Substitutions in an antibody Fv modelled against a NifU C-terminal domain

A glutamate on one helix of the target, contacted by all three heavy-chain CDR loops, was the most distinctive residue of the site. The target was the NIF system FeS cluster assembly NifU C-terminal domain-containing protein from Chloroflexota. All structures and binding changes described here were computed predictions, not experimental observations.

Target sequence: MREKVEEVLRKIRPSLGGTAVALIDFNEGIVKVKILTSSCAAGVPKDMALEILEDQLKEEVPEVKEVIAE

Starting Fv: VH: EVQLVESGGGVVQPGRSLRLSCAASGFTFDDFSMHWVRQAPGKGLEWVAVISYFDYATYYADSVKGRFTISRDNSKSTLYLQMNNLRAEDTAVYYCARRLSPRDVSAGGYLFALAYWGQGTLVTVSS VL: QSVLTQPPSVSAAPGQKVTISCSGSSSNIGRFAVSWYQQLPGTAPKLLIYDNNNRPSGIPDRFSGSKSGTSATLGITGLQTGDEADYYCGTYDSSRAGYVFGGGTKLTVL

In silico complex, binder last:
């Protein structure tokens, strides 16, 4: 399950334009991530990154119930 | 079936206000950022605003900043655009739009593909 | 003065091929996936191409997209009179923190 979540993170990262997402934990259907933005990089805002990540994870990893950010 | 229905358009004088609504059905409204896009008669598309799925962030085109407010009511599956201090150049058909989802397709880049559009509501600003 | 630059019009005969260009910058096309929209007369826009070169269900394969550097191109082969429409490119722009469209291209099939 963790491997599949990490695969999805790699898949969506190019569409985020420089906003990085790191997996912190996956427990009882809850995926916790850290959203990393750079003052020099102009990737998508945190809330948009979470939206696409949650949508993609729920489609590809049936065990995922919710995605939250630290 | 995803459906978006705009309402609230009409004729108003410059300087007045108008509020548009977009009733959404056929999807989980709470899970999507929602957009307003406008088109002046005989002109091209102009993106207006977006609101995140939890009402946490709003983003506006420079042409409407400070005058327009995008909002949503998830309990009613409804998107709003409050338009204040209207000008002649705000005359347009206003569309609401929803992004593409991975459930619709298997590729990335979904956030910035506007897959579903309403039929629009006309706002005319004239003296 | 659209953010993305498209030719105002293009034309070709039925059965021929056209391309429609969309020129942007490193803050938009150079960084984010490009979408294309078809707008038939009197109708709402319709998503034609997403993620630079993918077609949604129901879009025939004679429509194609590509992207290189800060420019994108829509290709249409086997032109039909029903293809007469306005065509728009669109993408996210990080310098504006918002979505942007091209000015639109009117396709005429002669």
């Amino acid at each position: 399950m963790r491997e599949k979540v990490e695969e999805v993170l790699r898949k969506i990262r190019p569409s985020l334009g420089g906003t990085a997402v790191a997996l912190i934990d996956f427990n009882e259907g809850i995926v916790k991530v850290k959203i990393l933005t750079s003052s020099c990089a102009a990737g998508v805002p945190k809330d948009m990154a979470l939206e696409i990540l949650e949508d993609q994870l729920k489609e590809e990893v049936p065990e995922v119930k919710e995605v939250i950010a630290e | 079936e995803v459906q978006l229905v705009e309402s609230g358009g009409g004729v108003v004088q410059p300087g007045r206000s108008l509020r548009l609504s977009c009733a959404a059905s056929g999807f989980t409204f709470d899970d999507f950022s929602m957009h307003w896009v406008r088109q002046a008669p005989g002109k091209g598309l102009e993106w207006v605003a977006v609101i995140s799925y939890f009402d946490y962030a709003t983003y506006y085109a420079d042409s409407v900043k400070g005058r327009f407010t995008i909002s949503r009511d998830n309990s009613k599956s409804t998107l709003y655009l409050q338009m204040n201090n209207l000008r002649a150049e705000d005359t347009a058909v206003y569309y609401c739009a929803r992004r593409l989802s991975p459930r619709d397709v298997s590729a990335g880049g979904y956030l910035f593909a506007l897959a579903y559009w309403g039929q629009g509501t006309l706002v005319t600003v004239s003296s | 003065q659209s953010v993305l630059t498209q030719p105002p019009s293009v034309s070709a005969a039925p059965g021929q091929k056209v391309t429609i260009s969309c020129s942007g910058s490193s803050s938009n096309i150079g960084r984010f996936a490009v979408s294309w929209y078809q707008q038939l007369p009197g109708t709402a826009p319709k998503l034609l191409i997403y993620d630079n070169n993918n077609r949604p269900s129901g879009i025939p394969d004679r429509f194609s997209g590509s992207k290189s550097g800060t420019s994108a191109t829509l290709g249409i082969t086997g032109l039909q009179t029903g293809d007469e429409a306005d065509y728009y490119c669109g993408t996210y722009d990080s310098s504006r923190a918002g979505y942007v469209f091209g000015g639109g291209t009117k396709l005429t099939v002669l």

Numbering runs sequentially along each chain, and residues without a heavy-chain or light-chain label belong to the target. The glutamate, Glu51, shared its acidic helix with Asp47, Glu54, Asp55 and Glu59, while the light chain covered neighboring loops around Gly17 and Val44. Each candidate was compared with its parent sequence, the best design up to that point.

The first candidate carried heavy-chain Y53K in CDR-H2, where the tyrosine had rested against Glu51. The model treated it as an upgrade to binding, and it became the parent sequence. The lysine kept that contact and added a salt bridge to Glu54, suggesting that positive charge suited this acidic surface.

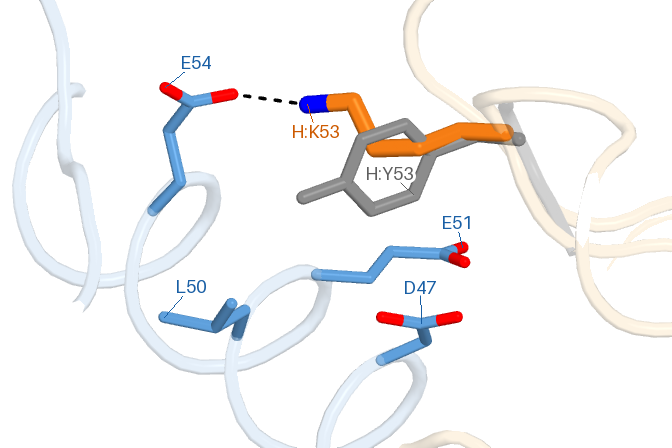
Heavy-chain Y53K near Asp47, Leu50, Glu51 and Glu54, with the old side chain gray, the new one orange and target residues blue. The close-ups each come from a single predicted structure, whose polar contacts are dashed; the description keeps to bonds found in a majority of the models.

Heavy-chain P102E replaced a CDR-H3 proline lying against Asp55, Gln56 and Glu59. The variant gave a predicted loss of affinity and was discarded. The glutamate made a backbone hydrogen bond to Asp55 and still touched Glu59, but its charge lay near Glu60, where repulsion probably outweighed the new bond.

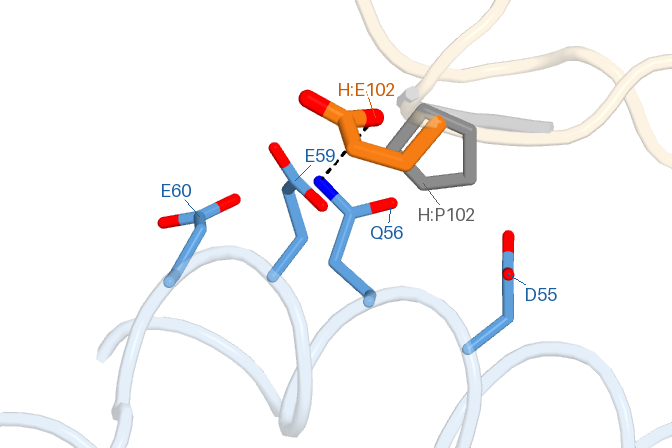
Heavy-chain P102E with Asp55, Gln56, Glu59 and Glu60.

Heavy-chain D31T removed a CDR-H1 aspartate close to the like charge of Glu54. This was probably a neutral change for predicted binding, and the parent sequence stayed. The threonine only grazed Glu51 and Asp55, so the position may have been too peripheral for relief of repulsion to matter.

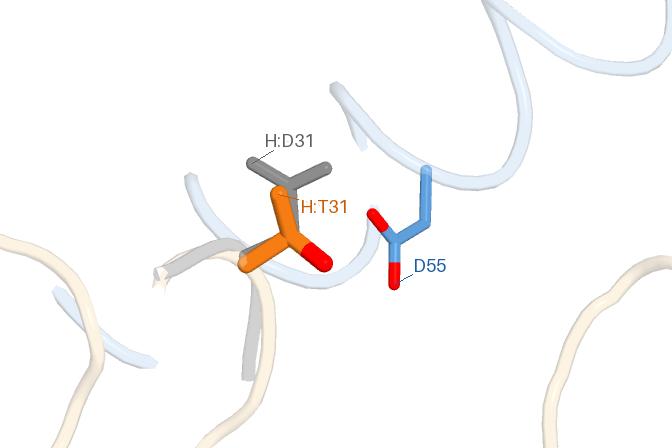
Heavy-chain D31T beside Asp55.

The next candidate paired heavy-chain F32Y and S33N. The phenylalanine had brushed Glu51 and Asp55, and the serine had hydrogen-bonded to Glu51 through backbone and side chain. The pair was computed to be strongly unfavorable for binding and was dropped. The tyrosine remained marginal and the asparagine kept the bonds, but heavy-chain Lys53 now approached Lys58, and heavy-chain Asp55 approached the target's Asp47. These like charges may have contributed, although they did not clearly explain so large a loss.

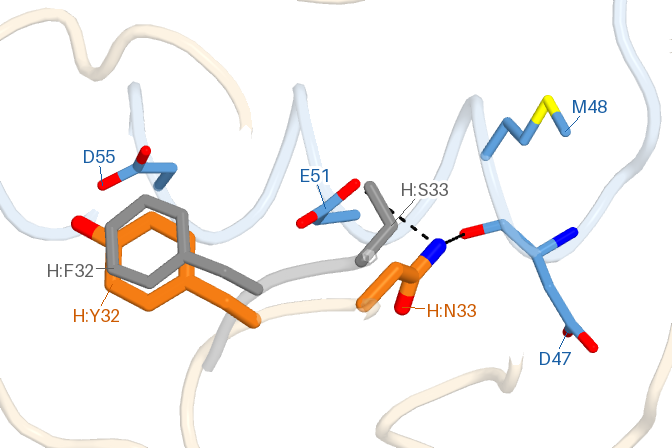
Heavy-chain F32Y and S33N with Asp47, Met48, Glu51 and Asp55.

Heavy-chain R99P and R103K altered CDR-H3. The first arginine had formed salt bridges with Glu51 and Asp55 and touched Ile52, whereas the second only skimmed Glu59. Following these substitutions, predicted binding was sharply reduced, and neither was kept. The proline made no lasting contact and the lysine stayed marginal. The lost salt bridges were the likeliest cause, despite a new one between heavy-chain Lys53 and Asp55.

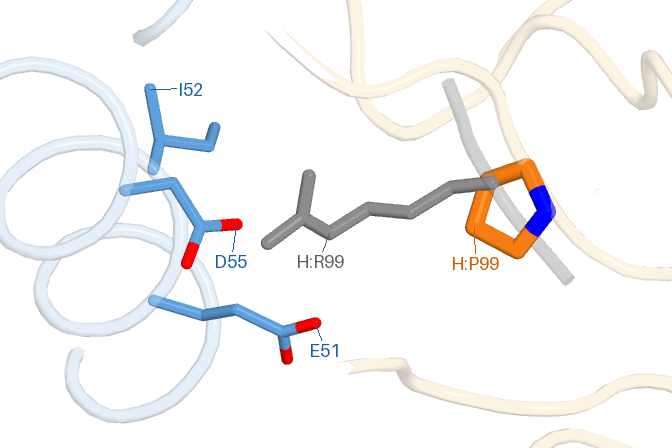
Heavy-chain R99P with Glu51, Ile52 and Asp55.

Heavy-chain V50L was combined with light-chain F32W. The valine had grazed Met48, and the CDR-L1 phenylalanine had covered Gly17, Gly43 and Val44. The combination amounted to a large downgrade in modelled binding and was set aside. The leucine met Met48 and the tryptophan additionally reached Leu16, but light-chain Tyr92 lost Val44 and light-chain Ser94 lost Ala42. The extra bulk may have displaced CDR-L3.

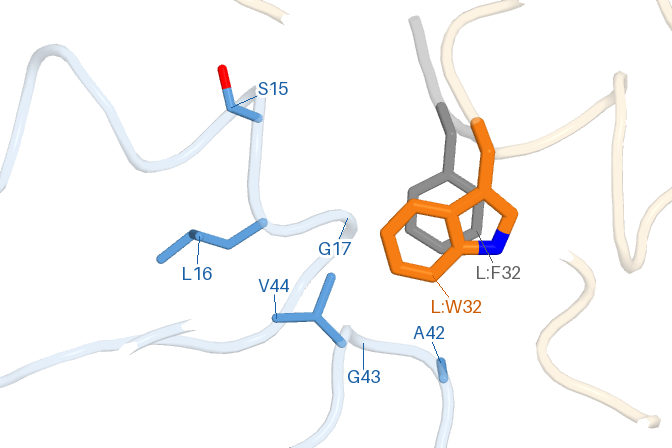
Light-chain F32W with Ser15, Leu16, Gly17, Ala42, Gly43 and Val44.

Heavy-chain L100M and G108A changed a leucine at the fringe of Asp55 and a glycine with no persistent target contact. Predicted affinity was about level with the parent sequence, which was retained. Neither new residue engaged the target, which probably explained the indifference.

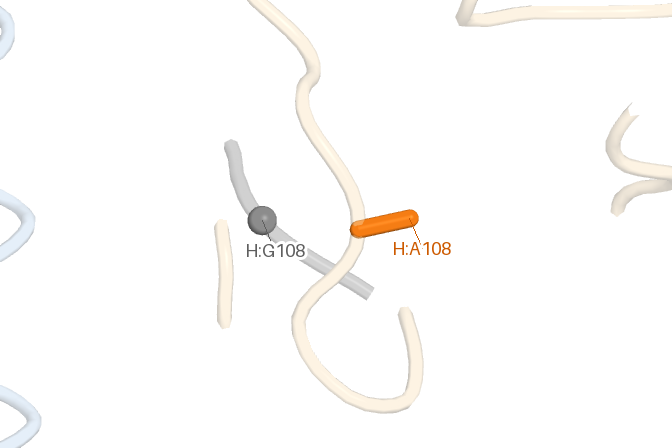
Heavy-chain G108A, with the earlier binder overlaid on the new pose and no target residue near enough to draw.

Light-chain R31L and Y92S replaced an arginine that had hydrogen-bonded to the Gly17 backbone and touched Ala42, and a tyrosine lying on Val44 and Pro45. The model indicated a probably worse binder, which was not pursued. The leucine scarcely reached Gly17 and the serine had no stable contact. Both a hydrogen bond and nonpolar cover were lost, and either could have been responsible.

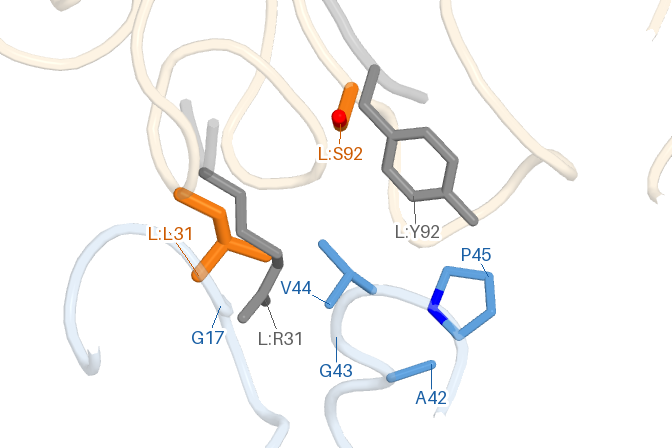
Light-chain R31L and Y92S with Gly17, Ala42, Gly43, Val44 and Pro45.

Heavy-chain R99Y and light-chain F32L replaced the arginine bridging Glu51 and Asp55 and the ring over Gly17, Gly43 and Val44. Together they were predicted to be unfavorable for binding, and the parent sequence stood. The tyrosine hydrogen-bonded to Glu51 but could not form salt bridges, while the leucine retained only Gly17. Both changes plausibly weakened the interface.

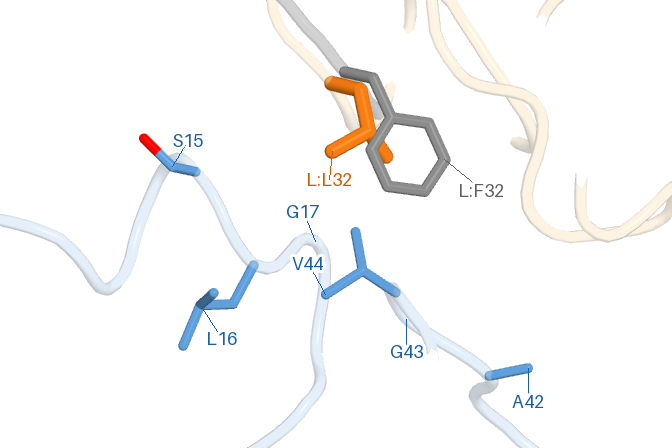
Light-chain F32L with Ser15, Leu16, Gly17, Ala42, Gly43 and Val44.

Heavy-chain G109I and L111F enlarged a CDR-H3 glycine that had brushed Gln56 and a leucine resting on Ile52. With both in place, computed binding was enhanced, and this candidate became the parent sequence. The isoleucine reached Pro14 and Ser15, the phenylalanine spanned Met48, Glu51 and Ile52, and heavy-chain Tyr110 gained a hydrogen bond to Asp55. Fuller nonpolar packing against the helices was a likely reason, though the individual contributions were not separated.

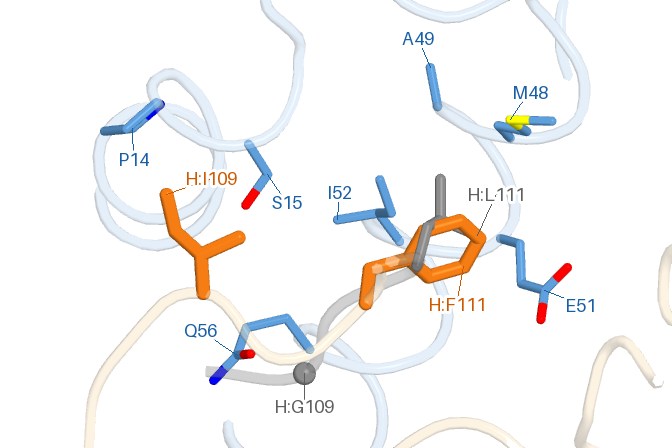
Heavy-chain G109I and L111F with Pro14, Ser15, Met48, Ala49, Glu51, Ile52 and Gln56.

Heavy-chain K53Y and light-chain F32I exchanged the lysine paired with Glu54 and the phenylalanine covering Gly17, Gly43 and Val44. The result was a major downgrade in predicted binding, and it was rejected. The restored tyrosine offered Glu54 a hydrogen bond instead of a salt bridge, and the isoleucine only skimmed Ser15, Gly17 and Val44. The first candidate had already favored lysine, and the branched isoleucine probably fitted the glycine-rich surface less well than a flat ring.

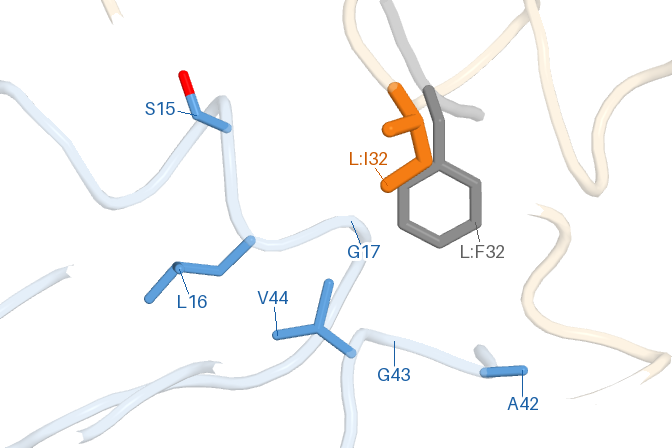
Light-chain F32I with Ser15, Leu16, Gly17, Ala42, Gly43 and Val44.

Heavy-chain P102A and Y110A replaced the proline against Asp55, Gln56 and Glu59 and a tyrosine hydrogen-bonded to Asp55 and the Ile52 backbone. The variant showed a predicted affinity gain and became the parent sequence. Heavy-chain Ala110 made no sustained contact, but heavy-chain Ala102 kept the proline's partners and added a backbone hydrogen bond to Asp55, which heavy-chain Ser101 now also bonded. Unlike proline, alanine has a backbone NH to donate, and it lacks the charge introduced by P102E. Removing the tyrosine may also have let the loop settle, so neither substitution could be credited alone.

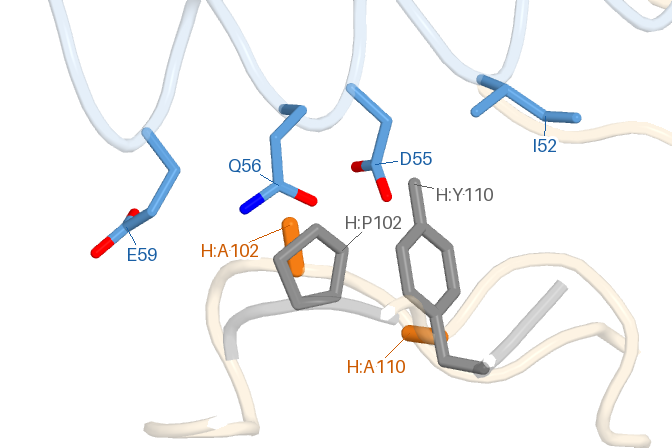
Heavy-chain P102A and Y110A with Ile52, Asp55, Gln56 and Glu59.

Light-chain S94R changed a CDR-L3 serine that had touched Ala42 and hydrogen-bonded to its backbone. The model rated this a probably neutral change, and it was not adopted. The arginine bonded to the Ala41 and Gly43 backbones instead, apparently trading one interaction for others of similar worth.

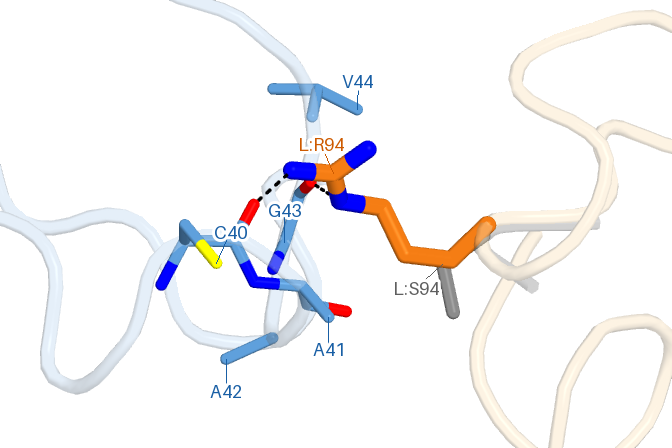
Light-chain S94R with Cys40, Ala41, Ala42, Gly43 and Val44.

Heavy-chain F54V and I109G shortened a CDR-H2 phenylalanine spanning Asp47, Leu50, Glu51 and Glu54 and the isoleucine against Lys11, Ile12 and Ser15. The pair was unfavorable for modelled binding and was discarded. The valine kept only Asp47 and Leu50, and the glycine made just a backbone hydrogen bond to Ser15. Heavy-chain Ser101 also lost its bond to Asp55. Reduced packing at either position could account for the decline.

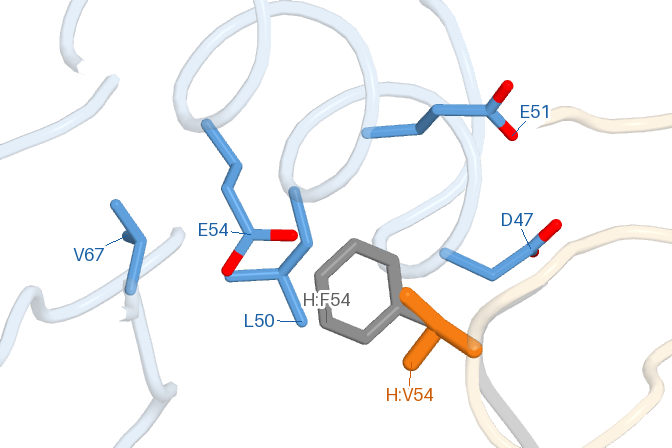
Heavy-chain F54V with Asp47, Leu50, Glu51, Glu54 and Val67.

Heavy-chain F54W enlarged the same ring over Asp47, Leu50, Glu51 and Glu54. Following this substitution, predicted binding was essentially unaltered, and the parent sequence remained. The tryptophan touched the same residues, suggesting that phenylalanine already covered the available surface.

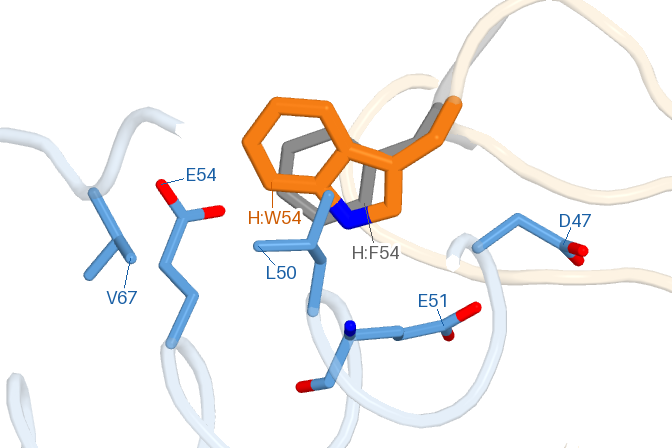
Heavy-chain F54W with Asp47, Leu50, Glu51, Glu54 and Val67.

The best design carried heavy-chain Y53K, P102A, G109I, Y110A and L111F with an unchanged light chain. It had a confidently modelled interface and was predicted to bind far better than the starting Fv.

Final Fv: VH: EVQLVESGGGVVQPGRSLRLSCAASGFTFDDFSMHWVRQAPGKGLEWVAVISKFDYATYYADSVKGRFTISRDNSKSTLYLQMNNLRAEDTAVYYCARRLSARDVSAGIAFFALAYWGQGTLVTVSS VL: QSVLTQPPSVSAAPGQKVTISCSGSSSNIGRFAVSWYQQLPGTAPKLLIYDNNNRPSGIPDRFSGSKSGTSATLGITGLQTGDEADYYCGTYDSSRAGYVFGGGTKLTVL

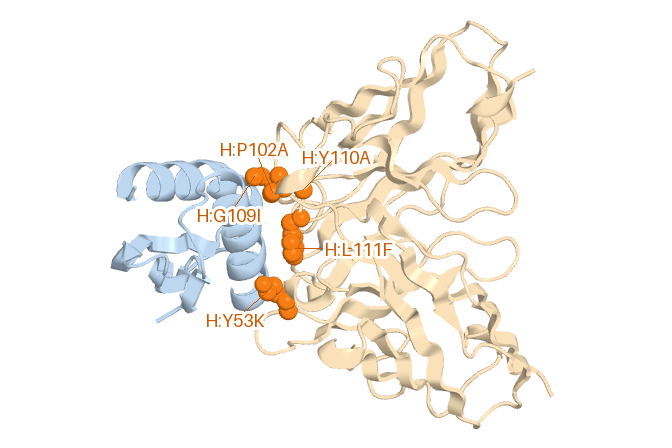
The final complex, with the target pale blue, the binder pale orange and side chains differing from the start as orange spheres.

Overall, the predictions favored positive charge and hydrogen-bond donors against the acidic helix: heavy-chain Arg99 for Glu51 and Asp55, Lys53 for Glu54, Ser33 for Glu51, and Ser101 and the backbone of a small, uncharged residue 102 for Asp55. They also favored nonpolar bulk at heavy-chain 109 and 111, toward Ile12, Met48 and Ile52, an aromatic ring at heavy-chain 54, and alanine at heavy-chain 110 alongside Ala102. The target loops were best served by light-chain Arg31, Phe32 and Tyr92. Many of these preferences were inferred from paired substitutions. The changes to avoid were an acid at heavy-chain 102, loss of positive charge at heavy-chain 53 or 99, and replacement of light-chain Phe32, since every candidate with a larger or smaller residue there was predicted to bind worse.